# Minibinder substitutions against a Bifidobacterium helix-turn-helix protein

The target is a helix-turn-helix domain-containing protein from Bifidobacterium.

Target sequence: MSDDLLTPADLAAMLGMSPRTLANWRSTGKGPPYLKIGVEPPEGHQDRRKVRYQRQIAEKWALAHKYQRTVAR

Starting binder: MSKRTLYDYLANFLSNMPNMSVDDVIITLAVIQDSVDDPDVARTLARLIRILRERGSGGLREVKEELRRILRRLAQ

Backbone model:
């Protein structure tokens, strides 16, 4: 079965941008909806959960946000 | 989309909303709405999008309240 979960690096490559841009988008409430794997940390603690993107959701976001120009060539 | 996955998306979205522009909130709602199987949730998300389009940031409090209500329902 194909893995539908992408790492930030995988999504960055798909969209033609850097993983730093995706990380900045996550910290500023931008970019595709994403999942965090694991239990939410207690208040005041660092959130070290892994970030994953579902391919289909990220693709829908890209179409809606007009970032569909990535890698189409 | 499963109820567990929907819960995780909406919870993360709600926690990030203070940092988001209204336009980014609308796009995120629309993307989630398009992927939701539950018609009651989908209709609620459509209504929230309309509120934001009409009222801009003035609608964000209601959006947050409705998202919390959906989360409570999804949790049981």
């Amino acid at each position: 079965m194909s893995d539908d979960l992408l790492t930030p690096a995988d999504l960055a490559a798909m969209l033609g941008m850097s993983p730093r841009t995706l990380a900045n988008w996550r910290s500023t409430g931008k970019g595709p909806p994403y999942l965090k794997i694991g239990v939410e940390p207690p208040e005041g603690h660092q959130d070290r959960r892994k970030v994953r993107y579902q391919r289909q959701i990220a693709e829908k976001w890209a179409l809606a946000h007009k970032y569909q120009r990535t890698v189409a060539r | 989309m499963s109820k567990r996955t929907l819960y995780d998306y909406l919870a993360n979205f709600l926690s990030n909303m203070p940092n988001m522009s209204v336009d980014d909130v609308i796009i995120t709602l629309a993307v989630i709405q398009d992927s939701v199987d539950d018609p009651d949730v989908a209709r609620t998300l459509a209504r929230l999008i309309r509120i934001l389009r009409e009222r801009g940031s003035g609608g964000l409090r209601e959006v947050k309240e409705e998202l919390r209500r959906i989360l409570r329902r999804l949790a049981q």

All structures and changes in binding described here are computed predictions, and none has been checked by measurement.

Variant 1. The starting binder, the first reference, receives Y9→A and D24→L. Y9, in helix 1, lies against target P33, Y34, L35, Q54 and I57 and hydrogen-bonds to Q54; D24, in helix 2, hydrogen-bonds to target H65. The pair is predicted to destabilize the complex greatly. No reliable binding pose emerges. Losing the ring probably leaves a broad patch uncovered, though D24→L may contribute.

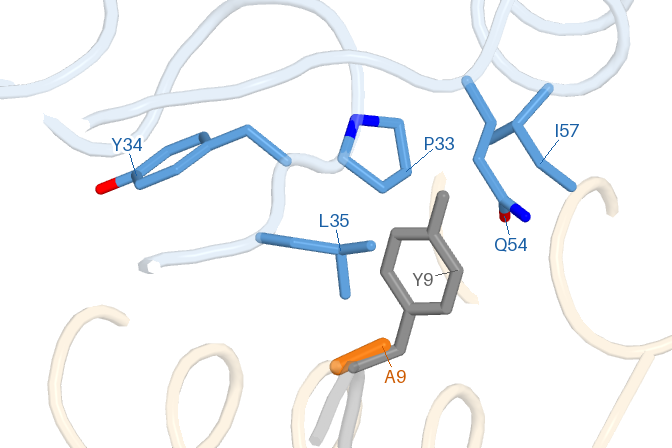
Y9→A, laid onto the reference pose, with the old side chain gray, the new one orange and target P33, Y34, L35, Q54 and I57 blue. These views use one predicted model apiece and draw its polar contacts as dashes; a bond that most other predictions lack is treated as absent in the text.

Variant 2. Y9→D alone replaces the same ring on target P33, Y34, L35, Q54 and I57. A large destabilization is predicted, and the binder's placement is uncertain. Aspartate is short and charged, a likely mismatch for this mostly nonpolar patch.

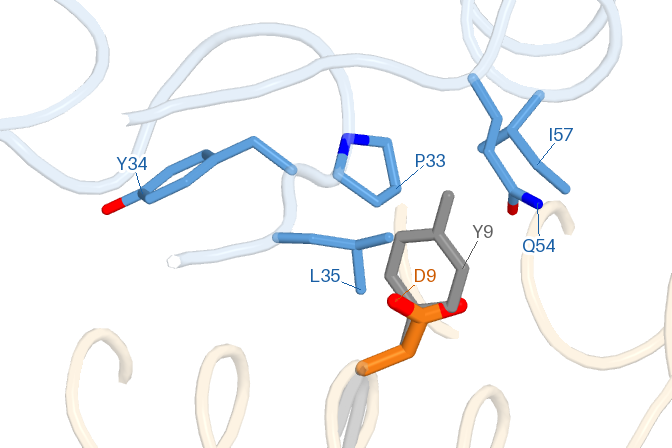
Y9→D, laid onto the reference pose, with target P33, Y34, L35, Q54 and I57.

Variant 3. Y9→F removes the hydroxyl from that ring, and N12→Q lengthens a helix 1 residue that touches target Y34 and hydrogen-bonds to its backbone. Together they are predicted to stabilize the complex, and both enter the reference. F9 keeps the ring's packing without the Q54 hydrogen bond, which therefore seems dispensable. Q12 bonds to Y34 and also reaches target K36. Either substitution could supply the gain.

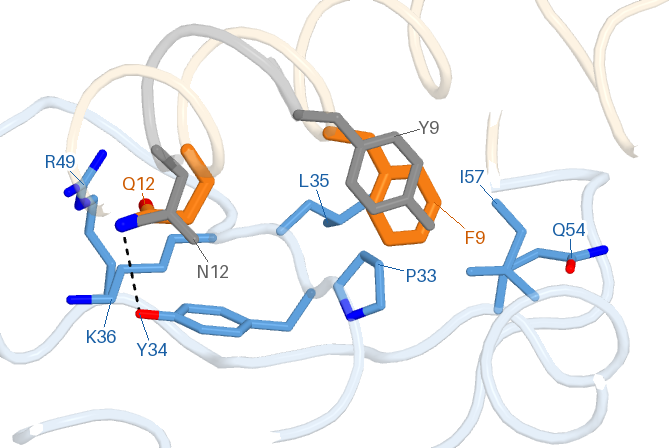
Y9→F and N12→Q with target P33, Y34, L35, K36, Q54 and I57.

Variant 4. T5→A, F9→I and N16→A all fall in helix 1. T5 hydrogen-bonds to target D3, F9 covers the patch around target L35, and N16 hydrogen-bonds to target Y34. The variant is predicted to destabilize the complex and is dropped. I9 touches the same residues as F9, but the alanines only graze the target, so lost polar contacts are one plausible cause.

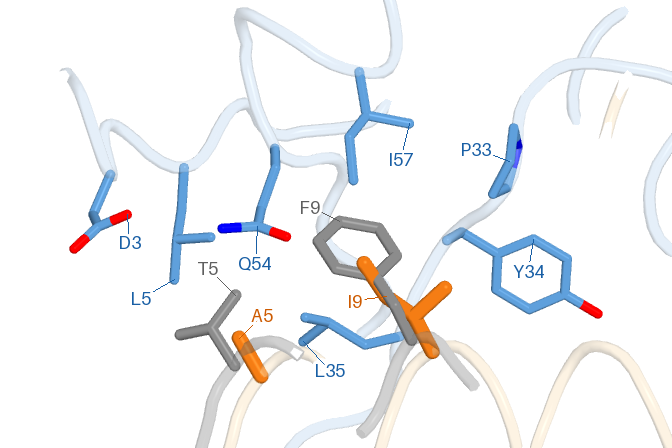
F9→I and T5→A with target D3, P33, Y34, L35, Q54 and I57.

Variant 5. In helix 2, D24→R replaces a residue that now only brushes target H65, and V31→F one nestled against target I57, K60 and W61. The prediction is a strongly destabilized complex, without a dependable pose. Phenylalanine may overfill the valine's space, or arginine may be repelled by nearby basic target residues.

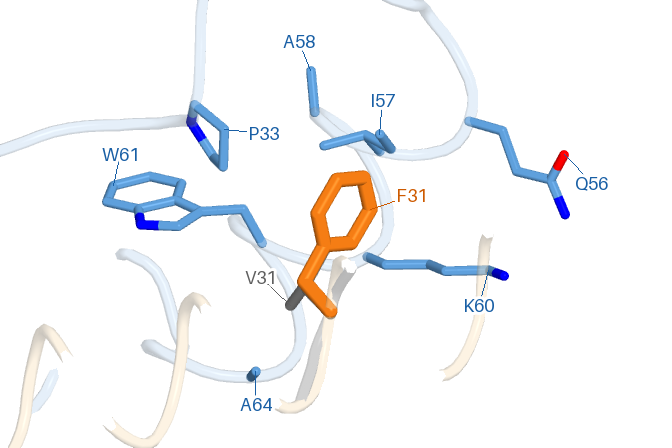
V31→F, laid onto the reference pose, with target P33, I57, K60, W61 and A64.

Variant 6. S2→K and M20→Q alter two binder loop residues: S2 hydrogen-bonds to target D3, and M20 rests on target G29. These are predicted to destabilize the complex, so the reference stands. Q20 still meets G29, but K2 hardly reaches D3 despite its opposite charge. Binder Q12 and D34 also lose hydrogen bonds to target Y34 and K60, which may add to the cost.

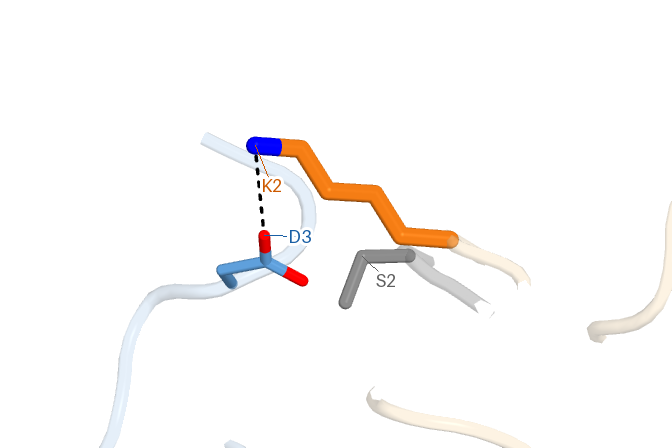
S2→K with target D3.

Variant 7. D8→I changes a helix 1 residue lying against target L35, and M20→N changes the loop contact with target G29. The complex is predicted to be far less stable. With no trustworthy pose, contacts cannot explain why, although both variants with a polar residue at position 20 fare poorly.

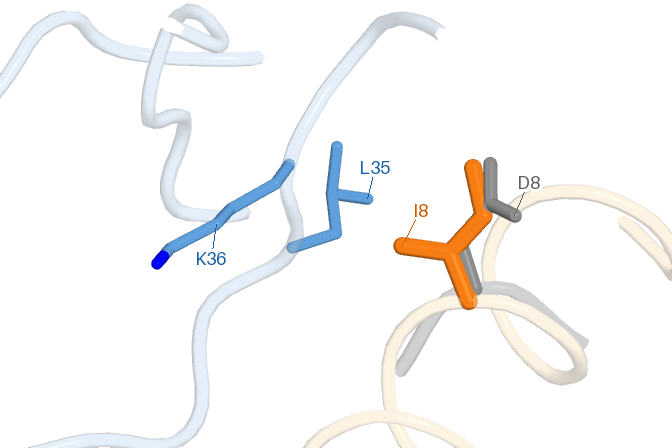
D8→I, laid onto the reference pose, with target L35 and K36.

Variant 8. D24→G removes the side chain grazing target H65, while D34→E lengthens the helix 2 residue that forms a salt bridge with target K60. This pair is predicted to destabilize the complex severely. The binding arrangement is unresolved. Glycine may weaken helix 2, or glutamate may be too long for the bridge.

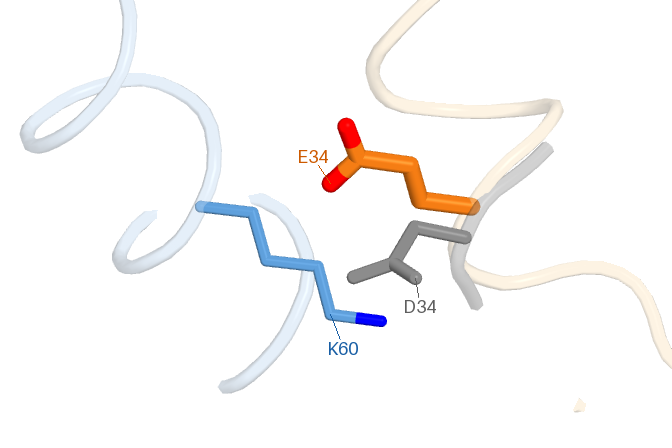
D34→E with target K60.

Variant 9. N16→G, N19→H and D24→E come together. N16 hydrogen-bonds to target Y34, N19 skims target T28 and G29, and D24 skims target H65. Heavy destabilization is predicted, with no convincing pose. Glycine removes a hydrogen-bonding side chain and may loosen helix 1, but its effect is not isolated.

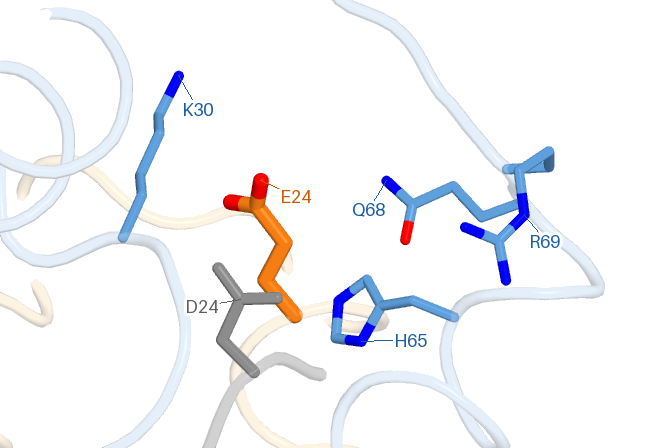
D24→E with target K30, H65, Q68 and R69.

Variant 10. T5→L and N16→Q replace residues hydrogen-bonded to target D3 and Y34, respectively, and T28→W replaces a helix 2 residue touching target P33. The combination is predicted to stabilize the complex and becomes the reference. W28 spreads over target P32, P33 and Y34 and hydrogen-bonds to the G31 backbone, L5 meets target L35 and Q54, and Q16 keeps the Y34 bond. Covering the proline-rich loop with a large ring plausibly helps, though all three share the credit.

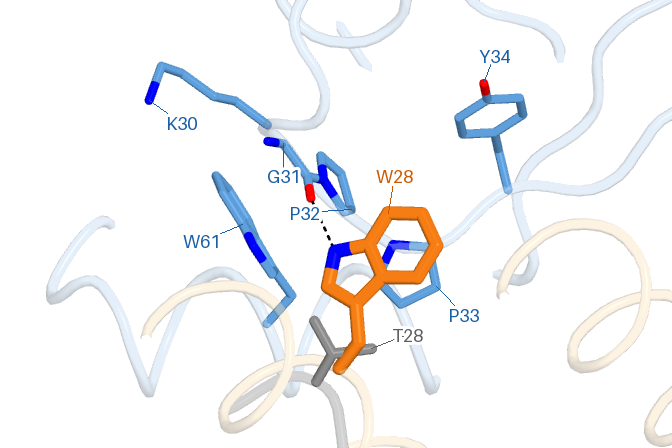
T28→W with target G31, P32, P33, Y34 and W61.

Variant 11. N19→K alone changes a helix 1 residue in faint contact with target S27, T28 and G29. Stabilization is predicted, and K19 is carried forward. The lysine lies along T28 and G29 and hydrogen-bonds to the S27 backbone. Its length and charge probably suit the exposed carbonyls at the end of this target helix.

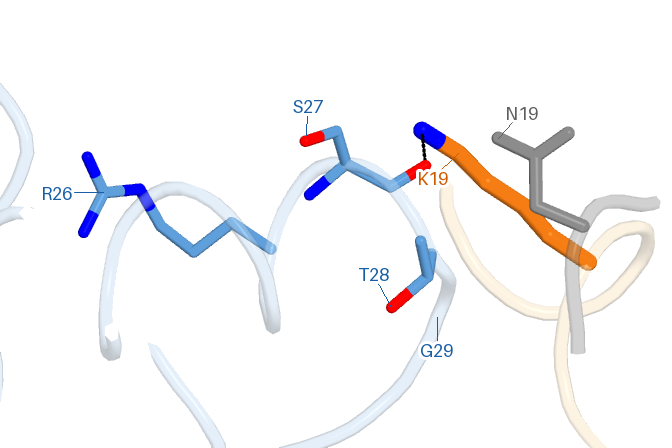
N19→K with target R26, S27, T28 and G29.

Variant 12. Q16→E replaces an amide now hydrogen-bonded to target Y34 and the R26 backbone, and W28→F replaces the ring on target G31 through Y34. The pair is predicted to destabilize the complex and is not kept. E16 retains Y34 but loses the R26 bond, while F28 touches only P33. Neither new side chain can donate a hydrogen bond to a backbone carbonyl, which, with the smaller ring, may explain the loss.

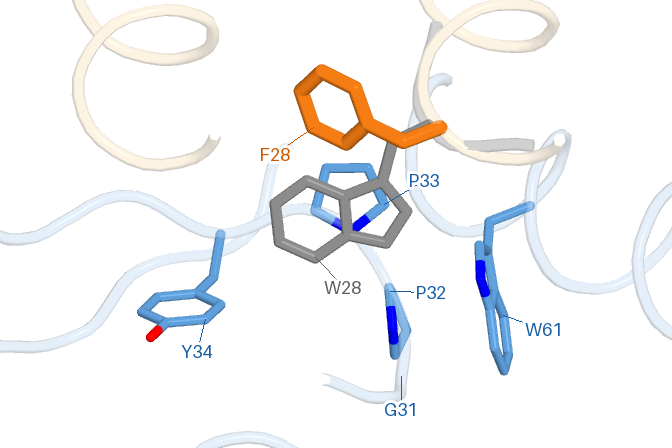
W28→F with target G31, P32, P33, Y34 and W61.

Variant 13. F9→W enlarges the ring on the target's L35 patch, Q16→L replaces the amide bonded to target R26 and Y34, and V31→W enlarges the residue against target P33, K60 and W61. The complex is predicted to lose much of its stability, and no clear pose is found. The tryptophans may crowd the interface, and leucine cannot make the amide's hydrogen bonds.

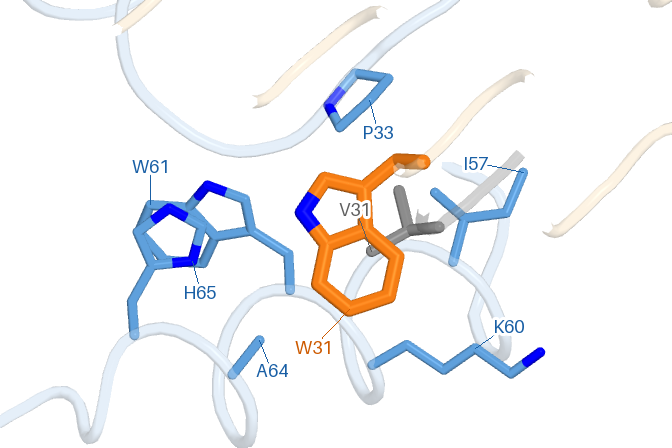
V31→W with target P33, I57, K60, W61, A64 and H65.

Variant 14. M1→E and L5→R place charges near the binder's N-terminus, where M1 touches target I57 and binder L5 now touches the target's own L5. They are predicted to destabilize the complex, leaving the reference unchanged. E1 makes no lasting contact, while R5 lies against target L5 and L35. These nonpolar surfaces probably prefer uncharged partners.

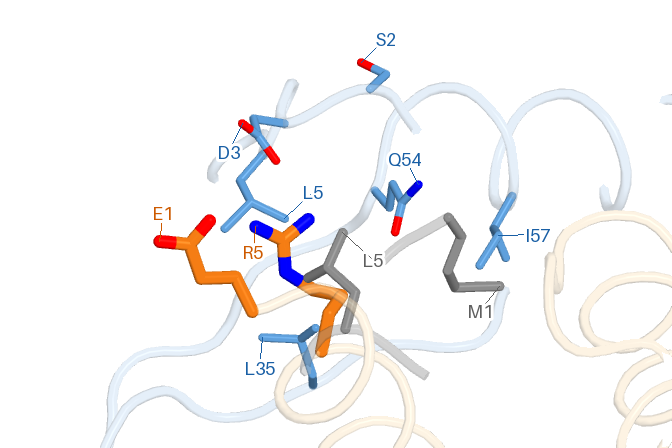
L5→R and M1→E with target D3, L5, L35, Q54 and I57.

Variant 15. Q16→F, K19→Y and S35→N replace three hydrogen-bonding residues: Q16 bonds to target R26 and Y34, K19 to target S27, and S35, in helix 2, to target K60. A sharp destabilization is predicted. The model cannot place the binder reliably, perhaps because rigid rings replace flexible polar chains or because asparagine fits poorly beside K60.

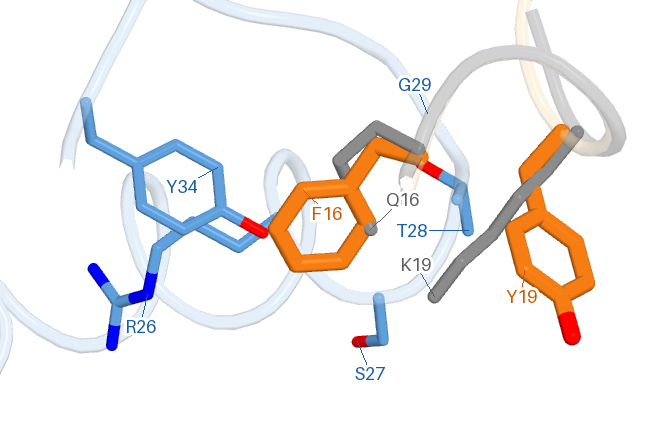
Q16→F and K19→Y, laid onto the reference pose, with target R26, S27, T28, G29 and Y34.

Variant 16. Q12→N shortens the residue on target Y34, L35 and K36, Q16→R replaces the partner of target R26 and Y34, and V31→I enlarges the contact with target P33, K60 and W61. The set is predicted to destabilize the complex greatly. R16 preserves both hydrogen bonds and I31 adds target I57, but N12 no longer reaches K36 and binder K19 loses its contacts with target S27 through G29. These changes only partly explain so large a drop.

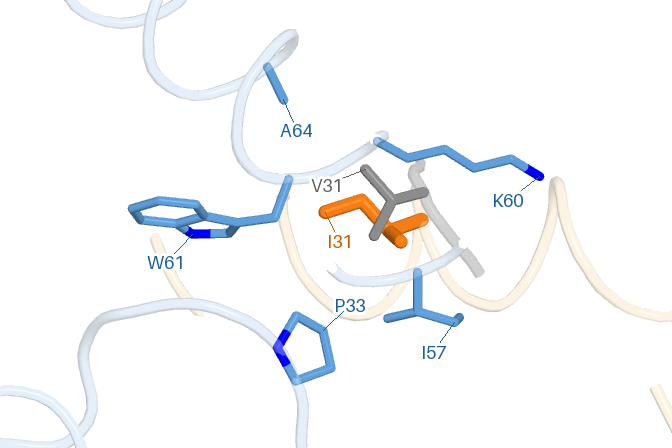
V31→I with target P33, I57, K60, W61 and A64.

Variant 17. F9→N replaces the ring on the target's L35 patch, while D34→Q and S35→L replace the salt bridge and hydrogen bond to target K60. Here the complex is predicted to be strongly destabilized, with no well-defined pose. Nonpolar packing and charge pairing are probably weakened at once.

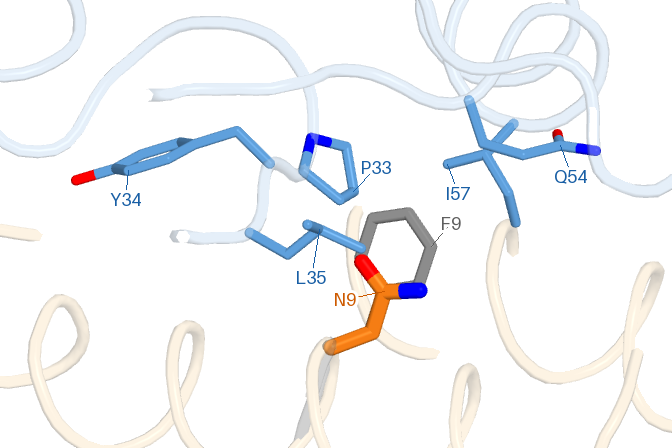
F9→N, laid onto the reference pose, with target P33, Y34, L35, Q54 and I57.

Variant 18. D8→A trims the residue against target L35, and I32→F changes a helix 2 residue with no consistent target contact. The pair is predicted to stabilize the complex, and both are kept. A8 still touches L35, and F32 reaches target P33 and I57, although binder K19 loses its S27 bond. The added ring, the removal of a charge beside leucine, or both may account for the gain.

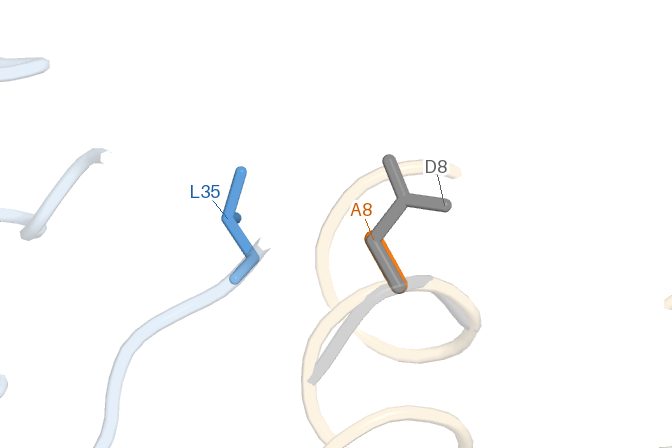
D8→A with target L35.

Variant 18 is the best design overall and is predicted to form a far more stable complex than the starting binder. It carries T5→L, D8→A, Y9→F, N12→Q, N16→Q, N19→K, T28→W and I32→F.

Final binder: MSKRLLYAFLAQFLSQMPKMSVDDVIIWLAVFQDSVDDPDVARTLARLIRILRERGSGGLREVKEELRRILRRLAQ

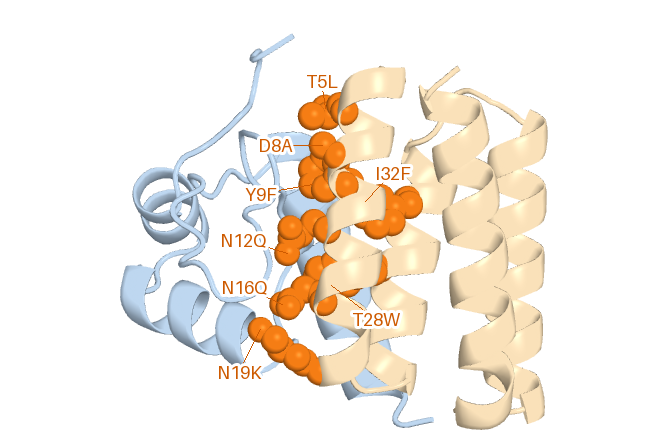
The final complex, with the target pale blue, the binder pale orange and the side chains that differ from the start as orange spheres.

The predictions favor a binder that covers the target's P32 to L35 loop and neighboring I57 with aromatic side chains: phenylalanine at binder positions 9 and 32 and tryptophan at 28, which also bonds to the target backbone. Around these, they favor valine at 31 against target K60 and W61, alanine at 8, and nonpolar residues at 1, 5 and 20. The favored polar contacts are glutamines at 12 and 16 for target Y34, lysine at 19 near target G29, and D34 and S35 for target K60. Only lysine 19 is supported by a gain from a single substitution.

The clearest thing to avoid is aspartate at binder position 9, and alanine or asparagine there also looks unfavorable. Larger residues at 31, aromatics at 16 and 19, and replacements of D24, D34 or S35 all accompany large predicted losses, though always alongside other substitutions.